Side-chain swaps in a minibinder against a DUF4258 domain-containing protein

The target was a DUF4258 domain-containing protein, or possibly one domain of it, with this sequence: MILNIIRREDAFFQVVTPLGFKISTSKKYWELVTSVKHPHISGRESDVIETLKNPDLIRHSKVDKNVHLFYKEIRYNNKKYHLCVVTNKQKEILITAYITDRIKEGIKIWTK

The starting binder was a 93-residue miniprotein: MSEDDIEELLEIAEDLILGFIEELAVVSAPSNKEELEKLLREFLEENGLSAKYIFEITSLRVDSNGRVRELAYTFKLEDGRTVSRTQRFKASQ

The two are predicted to dock like this:
Amino acid sequence: MILNIIRREDAFFQVVTPLGFKISTSKKYWELVTSVKHPHISGRESDVIETLKNPDLIRHSKVDKNVHLFYKEIRYNNKKYHLCVVTNKQKEILITAYITDRIKEGIKIWTK
Amino acid sequence: MSEDDIEELLEIAEDLILGFIEELAVVSAPSNKEELEKLLREFLEENGLSAKYIFEITSLRVDSNGRVRELAYTFKLEDGRTVSRTQRFKASQ
Repeated sequence: MILNIIRREDAFFQVVTPLGFKISTSKKYWELVTSVKHPHISGRESDVIETLKNPDLIRHSKVDKNVHLFYKEIRYNNKKYHLCVVTNKQKEILITAYITDRIKEGIKIWTK
Repeated sequence: MSEDDIEELLEIAEDLILGFIEELAVVSAPSNKEELEKLLREFLEENGLSAKYIFEITSLRVDSNGRVRELAYTFKLEDGRTVSRTQRFKASQ
């Protein structure tokens, strides 16, 4: 039941990452996260997809072994920032996405 | 755990809890705080947070329609530190 709001019951997009696993999200969940918590990501679906397809860097999360953070440089308000897309490999879902000025510490497991 | 690790934990938890609470608004709310705590703990573990963190709800505010409007919670870390967040939820439209 709860997994349906996060999982691909009504898939909005699906992406295969350079690590070989698939990530998807539902339209309902995407709109929830972007409208409530990360409004600056609204309308940037293509940037999220490109970050998952062609990241600059992937880090393994220290919080959970199945969680990966995908980073890609973007322009926001005419300045350089990073888009971070957080995923769960085992569940094949996008957890969240946000714009940040820094890349968090962690083990780099992939670089372009 | 570093401060960056704690920030990551809280960011992931906030987004997962947002999705969980909004789904409850569609189906049915749990009967009490302890029931919600158990459901959320299980959900967080399944979806990206390890069982290494002890999740507890410290306060719960529900509106007149039975929808969760505010949730305060803690994570007790393996090193003994406790980190806290209060999260508010918008009224449905």

The target's site combined a helix bearing Tyr29, Leu32, Val36 and Lys37, strands bearing Val86, Ile95, Thr96 and Tyr98, and loops that supplied His38, Val63, the basic Arg102 and Lys104, and a hydrophobic N-terminal stretch. The binder lay against it mainly through its first helix. All structures and outcomes described here were predicted by computation, and none was measured. Each round made one swap in the template, the best design up to that point.

The first round, Asp15Leu in the binder's first helix, ranked worse than the start. Asp15 had formed a salt bridge with the target's Lys37 and hydrogen bonds with its His38 and Thr96. Leucine can make none of these bonds, which may explain the drop, although the variant could not be placed reliably on the target.

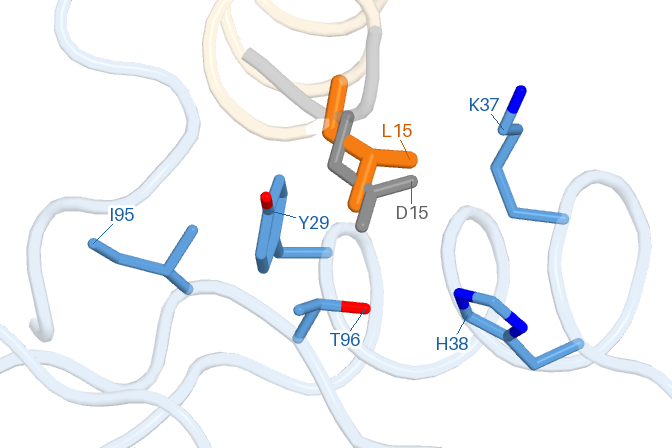
Asp15Leu, with the old side chain in gray, the new one in orange, and target residues including Lys37, His38 and Thr96 in blue. Dashes in these pictures mark polar contacts in a single prediction; some don't hold up in repeat predictions, and the text doesn't count them.

Asp15Ser ranked far better and became the template. Serine gave up the salt bridge but hydrogen-bonded to the target's Lys37 and Thr96 and made a backbone hydrogen bond with Tyr29. The binder's Glu11 took over the bond to target His38, and its Glu7 switched salt-bridge partners from target Arg102 to Lys104. A smaller polar group probably fitted this spot more comfortably while still satisfying its neighbours.

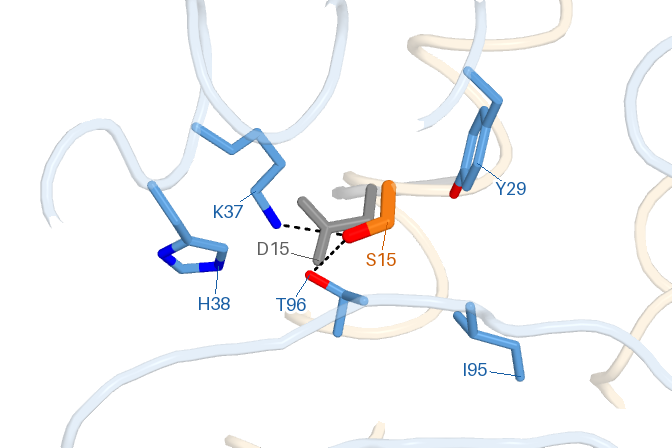
Asp15Ser beside the target's Tyr29, Lys37, His38 and Thr96.

With Leu18Val, predicted affinity decreased. Leu18, a turn further along the helix, had rested against the target's Leu32, Val36 and Lys37, and the shorter valine no longer reached Leu32. The binder's Glu11 and Ser15 also lost hydrogen bonds to Lys37, suggesting that leucine helped seat this whole stretch.

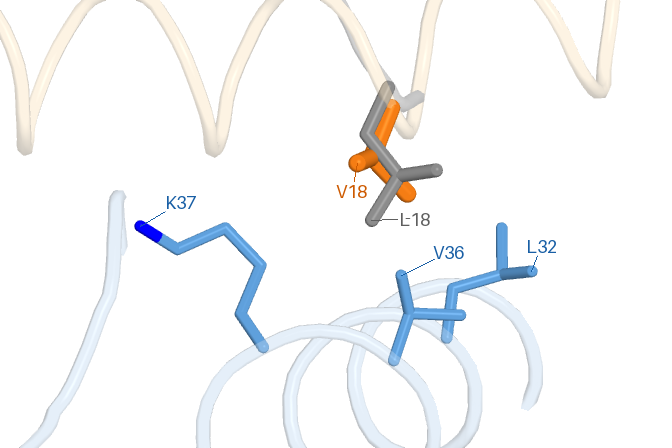
Leu18Val facing the target's Leu32, Val36 and Lys37.

The next round, Ser15Trp, ranked far worse. Where serine had bonded to the target's Tyr29, Lys37 and Thr96, tryptophan yielded no trustworthy bound arrangement. Its large ring system most likely had no room there.

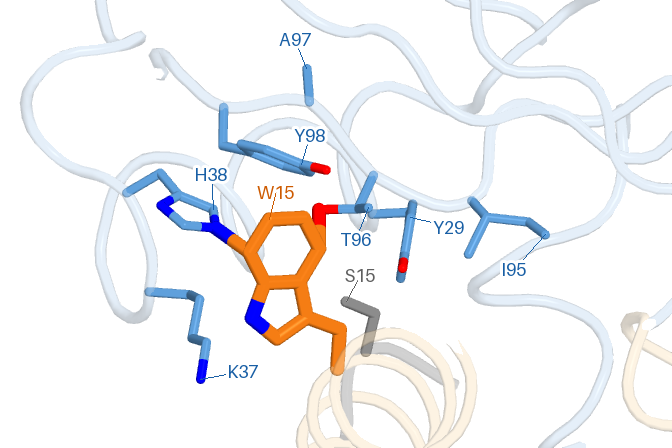
Ser15Trp among target residues including Tyr29, Lys37, His38, Thr96 and Tyr98.

Ile12Thr underperformed the template in silico. From the first helix, isoleucine had touched the target's Val63, Val86 and Ile95, whereas threonine kept only Ile95. Contacts elsewhere were both gained and lost, but the simplest reading is that a smaller, hydroxyl-bearing side chain suited this hydrophobic patch poorly.

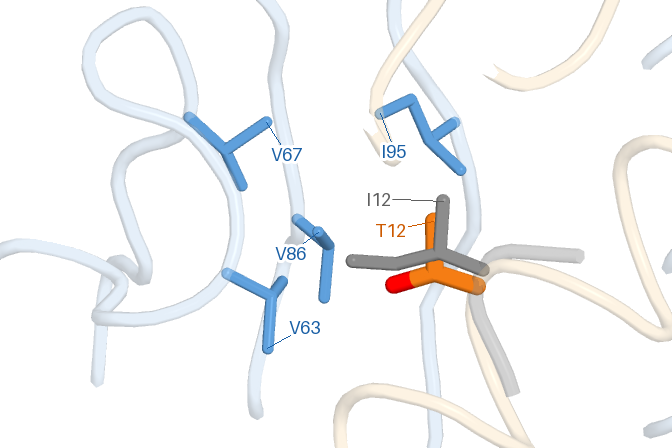
Ile12Thr with the target's Val63, Val67, Val86 and Ile95.

Glu7Asp left the ranking about where it was, and glutamate stayed. The shorter acid, near the start of the first helix, lost the salt bridge to the target's Lys104 and found no lasting replacement. That ion pair apparently contributed little.

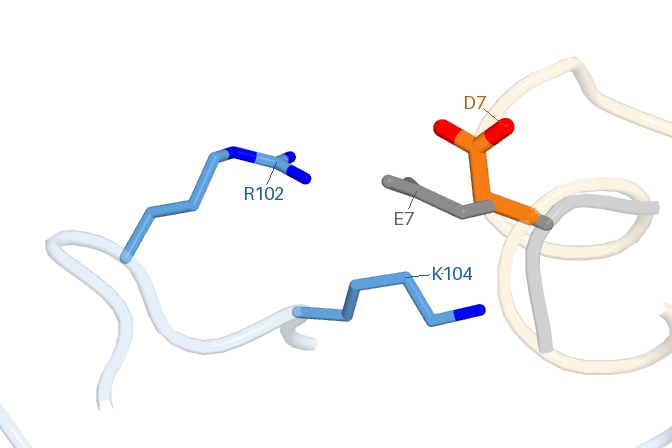
Glu7Asp near the target's Arg102 and Lys104.

Leu49Ile, in the loop after the binder's second helix, increased predicted affinity and joined Ser15 in the template. Leucine had only grazed the target's Val63 and Asp64, while isoleucine settled against Val63. The neighbouring binder Ser50 gained a backbone-to-backbone hydrogen bond with Val63, as binder Tyr53 lost its own bond to that residue. Further away, binder Asp5 formed a salt bridge with target Lys62, and binder Glu46 leaned on target Lys91. Isoleucine branches close to the main chain and may have held the loop in a better-matched shape.

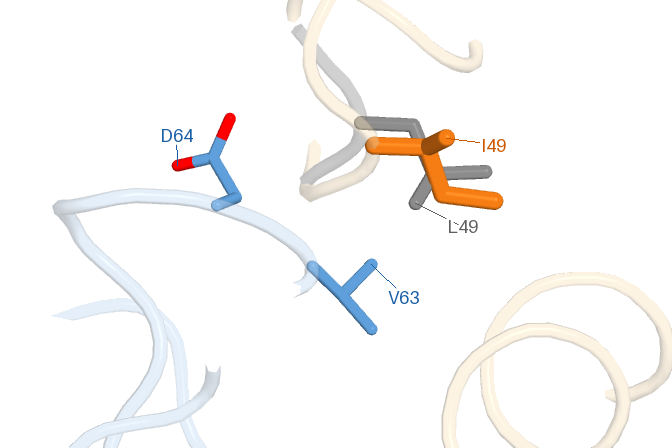
Leu49Ile beside the target's Val63 and Asp64.

Glu11Ser ranked worse than this new template. In the first helix, Glu11 had engaged the target's Lys37 through a salt bridge and a backbone hydrogen bond, bonded to His38 and lain against Tyr98. Serine held none of these, and the links from binder Ser15 to Lys37 and binder Glu7 to target Lys104 also disappeared. Glutamate's reach and charge probably both mattered, though this swap did not separate them.

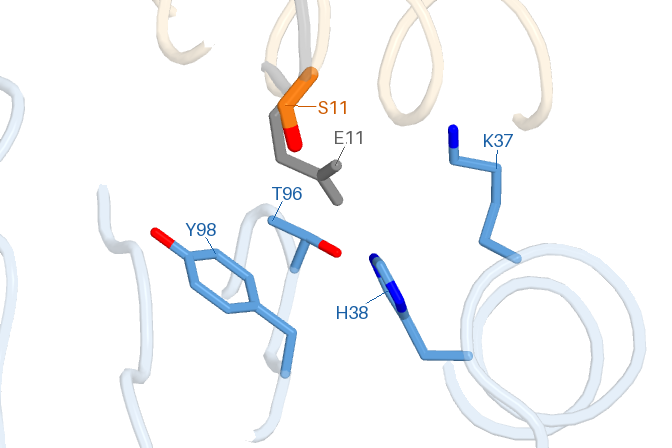
Glu11Ser with the target's Lys37, His38, Thr96 and Tyr98.

Predicted affinity was essentially unchanged by Asp4Trp, which was not kept. At the beginning of the first helix, aspartate had paired with the target's Arg102. Tryptophan instead lay against Arg102 and Lys104, and binder Glu7 lost its salt bridge. Aromatic rings often sit well on basic side chains, so one kind of contact may have offset the other.

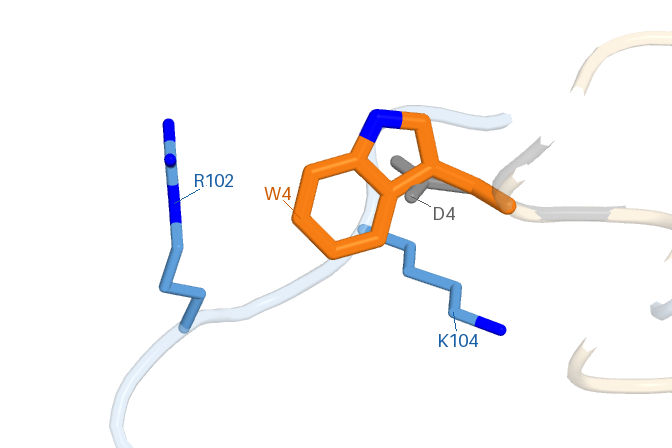
Asp4Trp next to the target's Arg102 and Lys104.

Phe43Leu, in the second helix, underperformed in silico. Phenylalanine had contacted the target's Ile6, while leucine met Ile2 instead. The binder's Phe20 also picked up Ile2, and its Glu23 lost contact with target Leu3. The larger aromatic side chain seemed to support a more favorable arrangement of the target's N-terminal stretch.

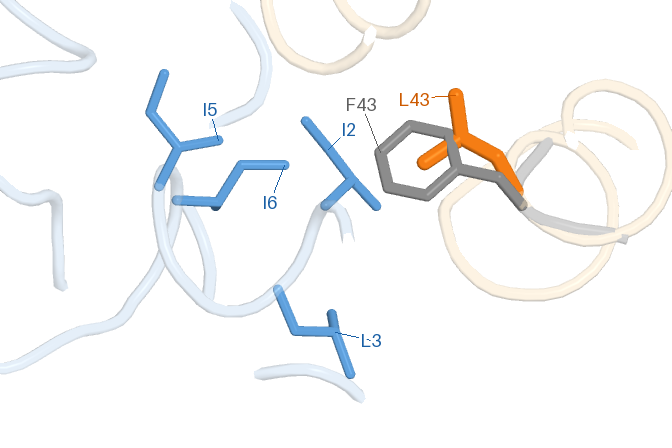
Phe43Leu alongside the target's Ile2, Leu3, Ile5 and Ile6.

Ser15Leu caused a large decrease in predicted affinity. Serine's hydroxyl, a partner for the target's Lys37 and Thr96, was gone, and no dependable complex emerged. Taken with aspartate and tryptophan, this suggested a tight polar pocket that tolerated a small acid, preferred serine and rejected hydrophobic bulk.

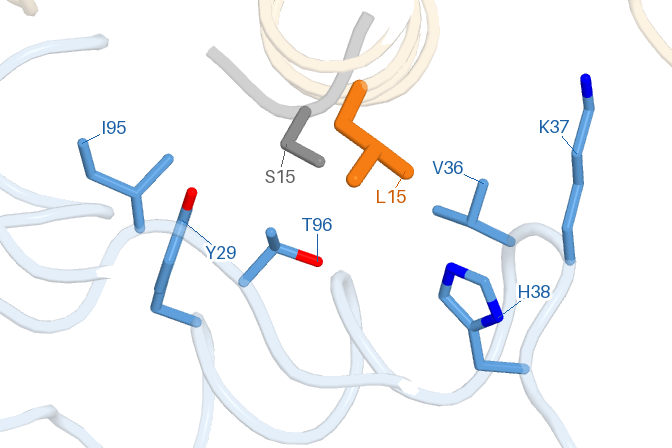
Ser15Leu among target residues including Tyr29, Lys37, His38 and Thr96.

Leu39Phe ranked level with the template and was set aside. This second-helix leucine had only brushed the target's Met1, and phenylalanine made no persistent contact, as might be expected at the rim of an interface.

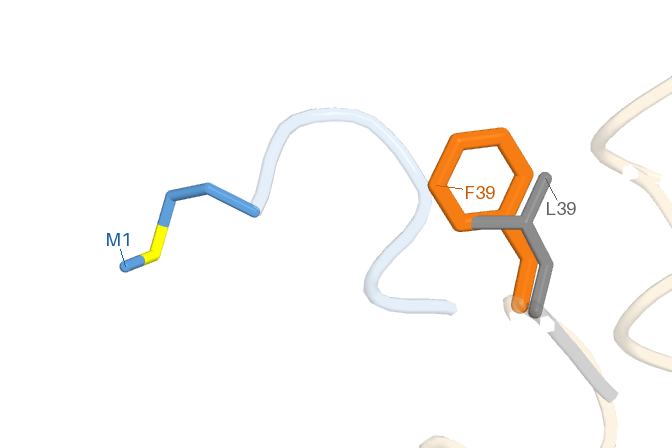
Leu39Phe near the target's Met1.

Glu42Gln made no appreciable difference to the ranking, so the template stood. Neither side chain at this second-helix position steadily touched the target. The binder's Glu46 lost its salt bridge and packing with target Lys91, which hinted that this pairing was dispensable.

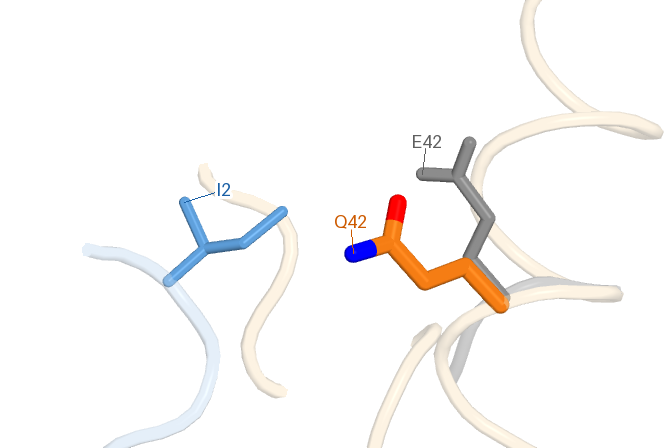
Glu42Gln shown with the target's Ile2.

Ile12Val performed on a par with the template in silico, and isoleucine was retained. Valine lost the target's Val86 but kept Val63 and Ile95. Since valine and threonine have nearly the same shape, the earlier drop with threonine was more plausibly due to polarity than to size.

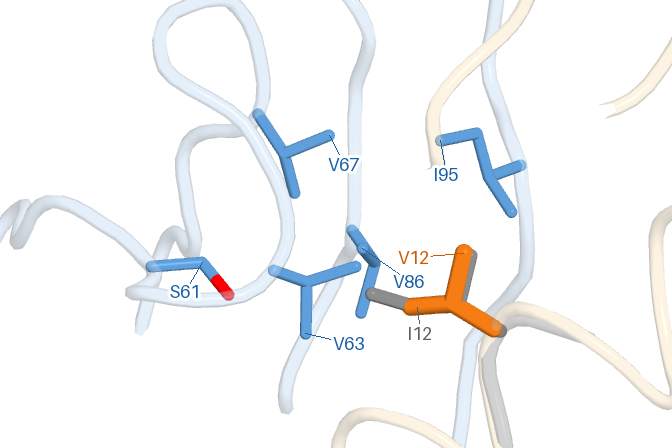
Ile12Val with target residues including Val63, Val86 and Ile95.

The loop swap Ser50Ile ranked worse. Ser50 had made backbone hydrogen bonds with the target's Val63 and Asp64. Isoleucine merely rested on Asp64, and binder Ile49 came away from Val63. A bulky, branched side chain probably disturbed the loop conformation on which those main-chain bonds depended.

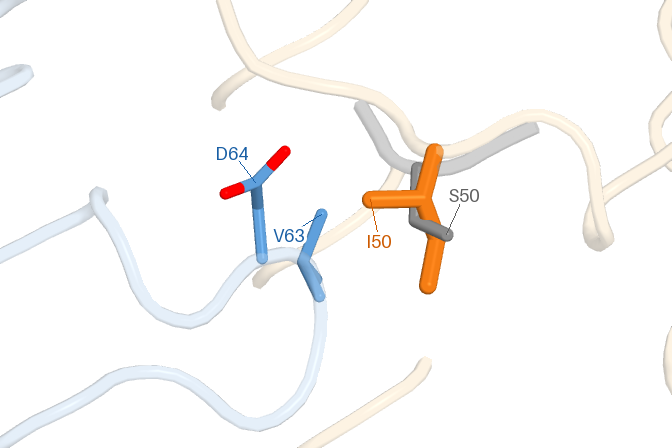
Ser50Ile beside the target's Val63 and Asp64.

After Glu46Arg, predicted affinity stayed about the same, and the swap was not adopted. Glutamate in the second helix had formed a salt bridge with the target's Lys91, whereas arginine only skimmed Met1, Asn88 and Lys91. Tolerance of a charge reversal again implied that this ion pair counted for little.

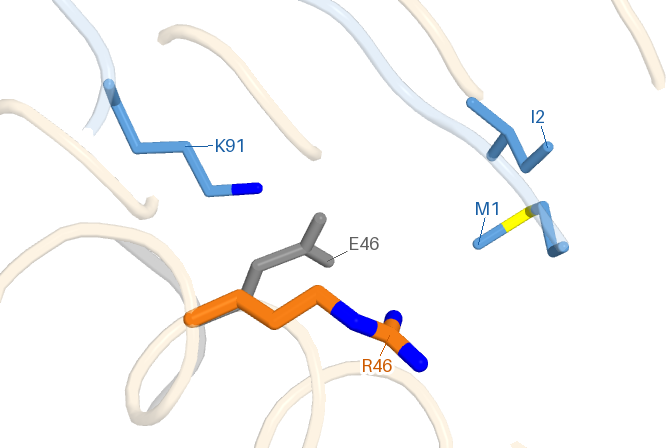
Glu46Arg near the target's Met1, Ile2 and Lys91.

The best design overall was Asp15Ser/Leu49Ile, which ranked far better than the start and had a confidently predicted interface: MSEDDIEELLEIAESLILGFIEELAVVSAPSNKEELEKLLREFLEENGISAKYIFEITSLRVDSNGRVRELAYTFKLEDGRTVSRTQRFKASQ

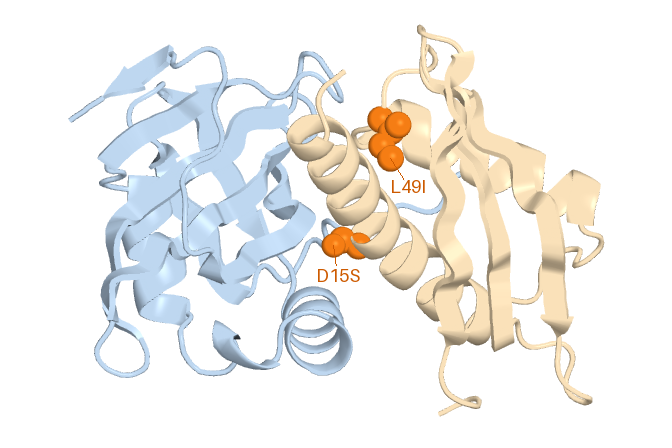
The final complex, with the target in pale blue, the binder in pale orange, and the Asp15Ser/Leu49Ile side chains as orange spheres.

The predictions favored a binder whose first helix brought a small polar side chain, serine, at position 15 and a long acidic one, glutamate, at position 11 to the target's Lys37, His38 and Thr96. Around that polar center they favored hydrophobic support: isoleucine or valine at binder position 12 for the target's Val63 and Ile95, leucine at 18 to reach its Leu32, and phenylalanine at 43 for its Ile6. In the binder's loop, Ile49 and Ser50 together gave packing and backbone bonds at the target's Val63 and Asp64.

Binder positions 4, 7, 39, 42 and 46 tolerated the one swap tried at each, even when a peripheral salt bridge was lost. The changes to avoid, according to the predictions, were hydrophobic bulk at 15 above all, then a polar residue at 12, smaller side chains at 11, 18 or 43, and a bulky branched residue at 50.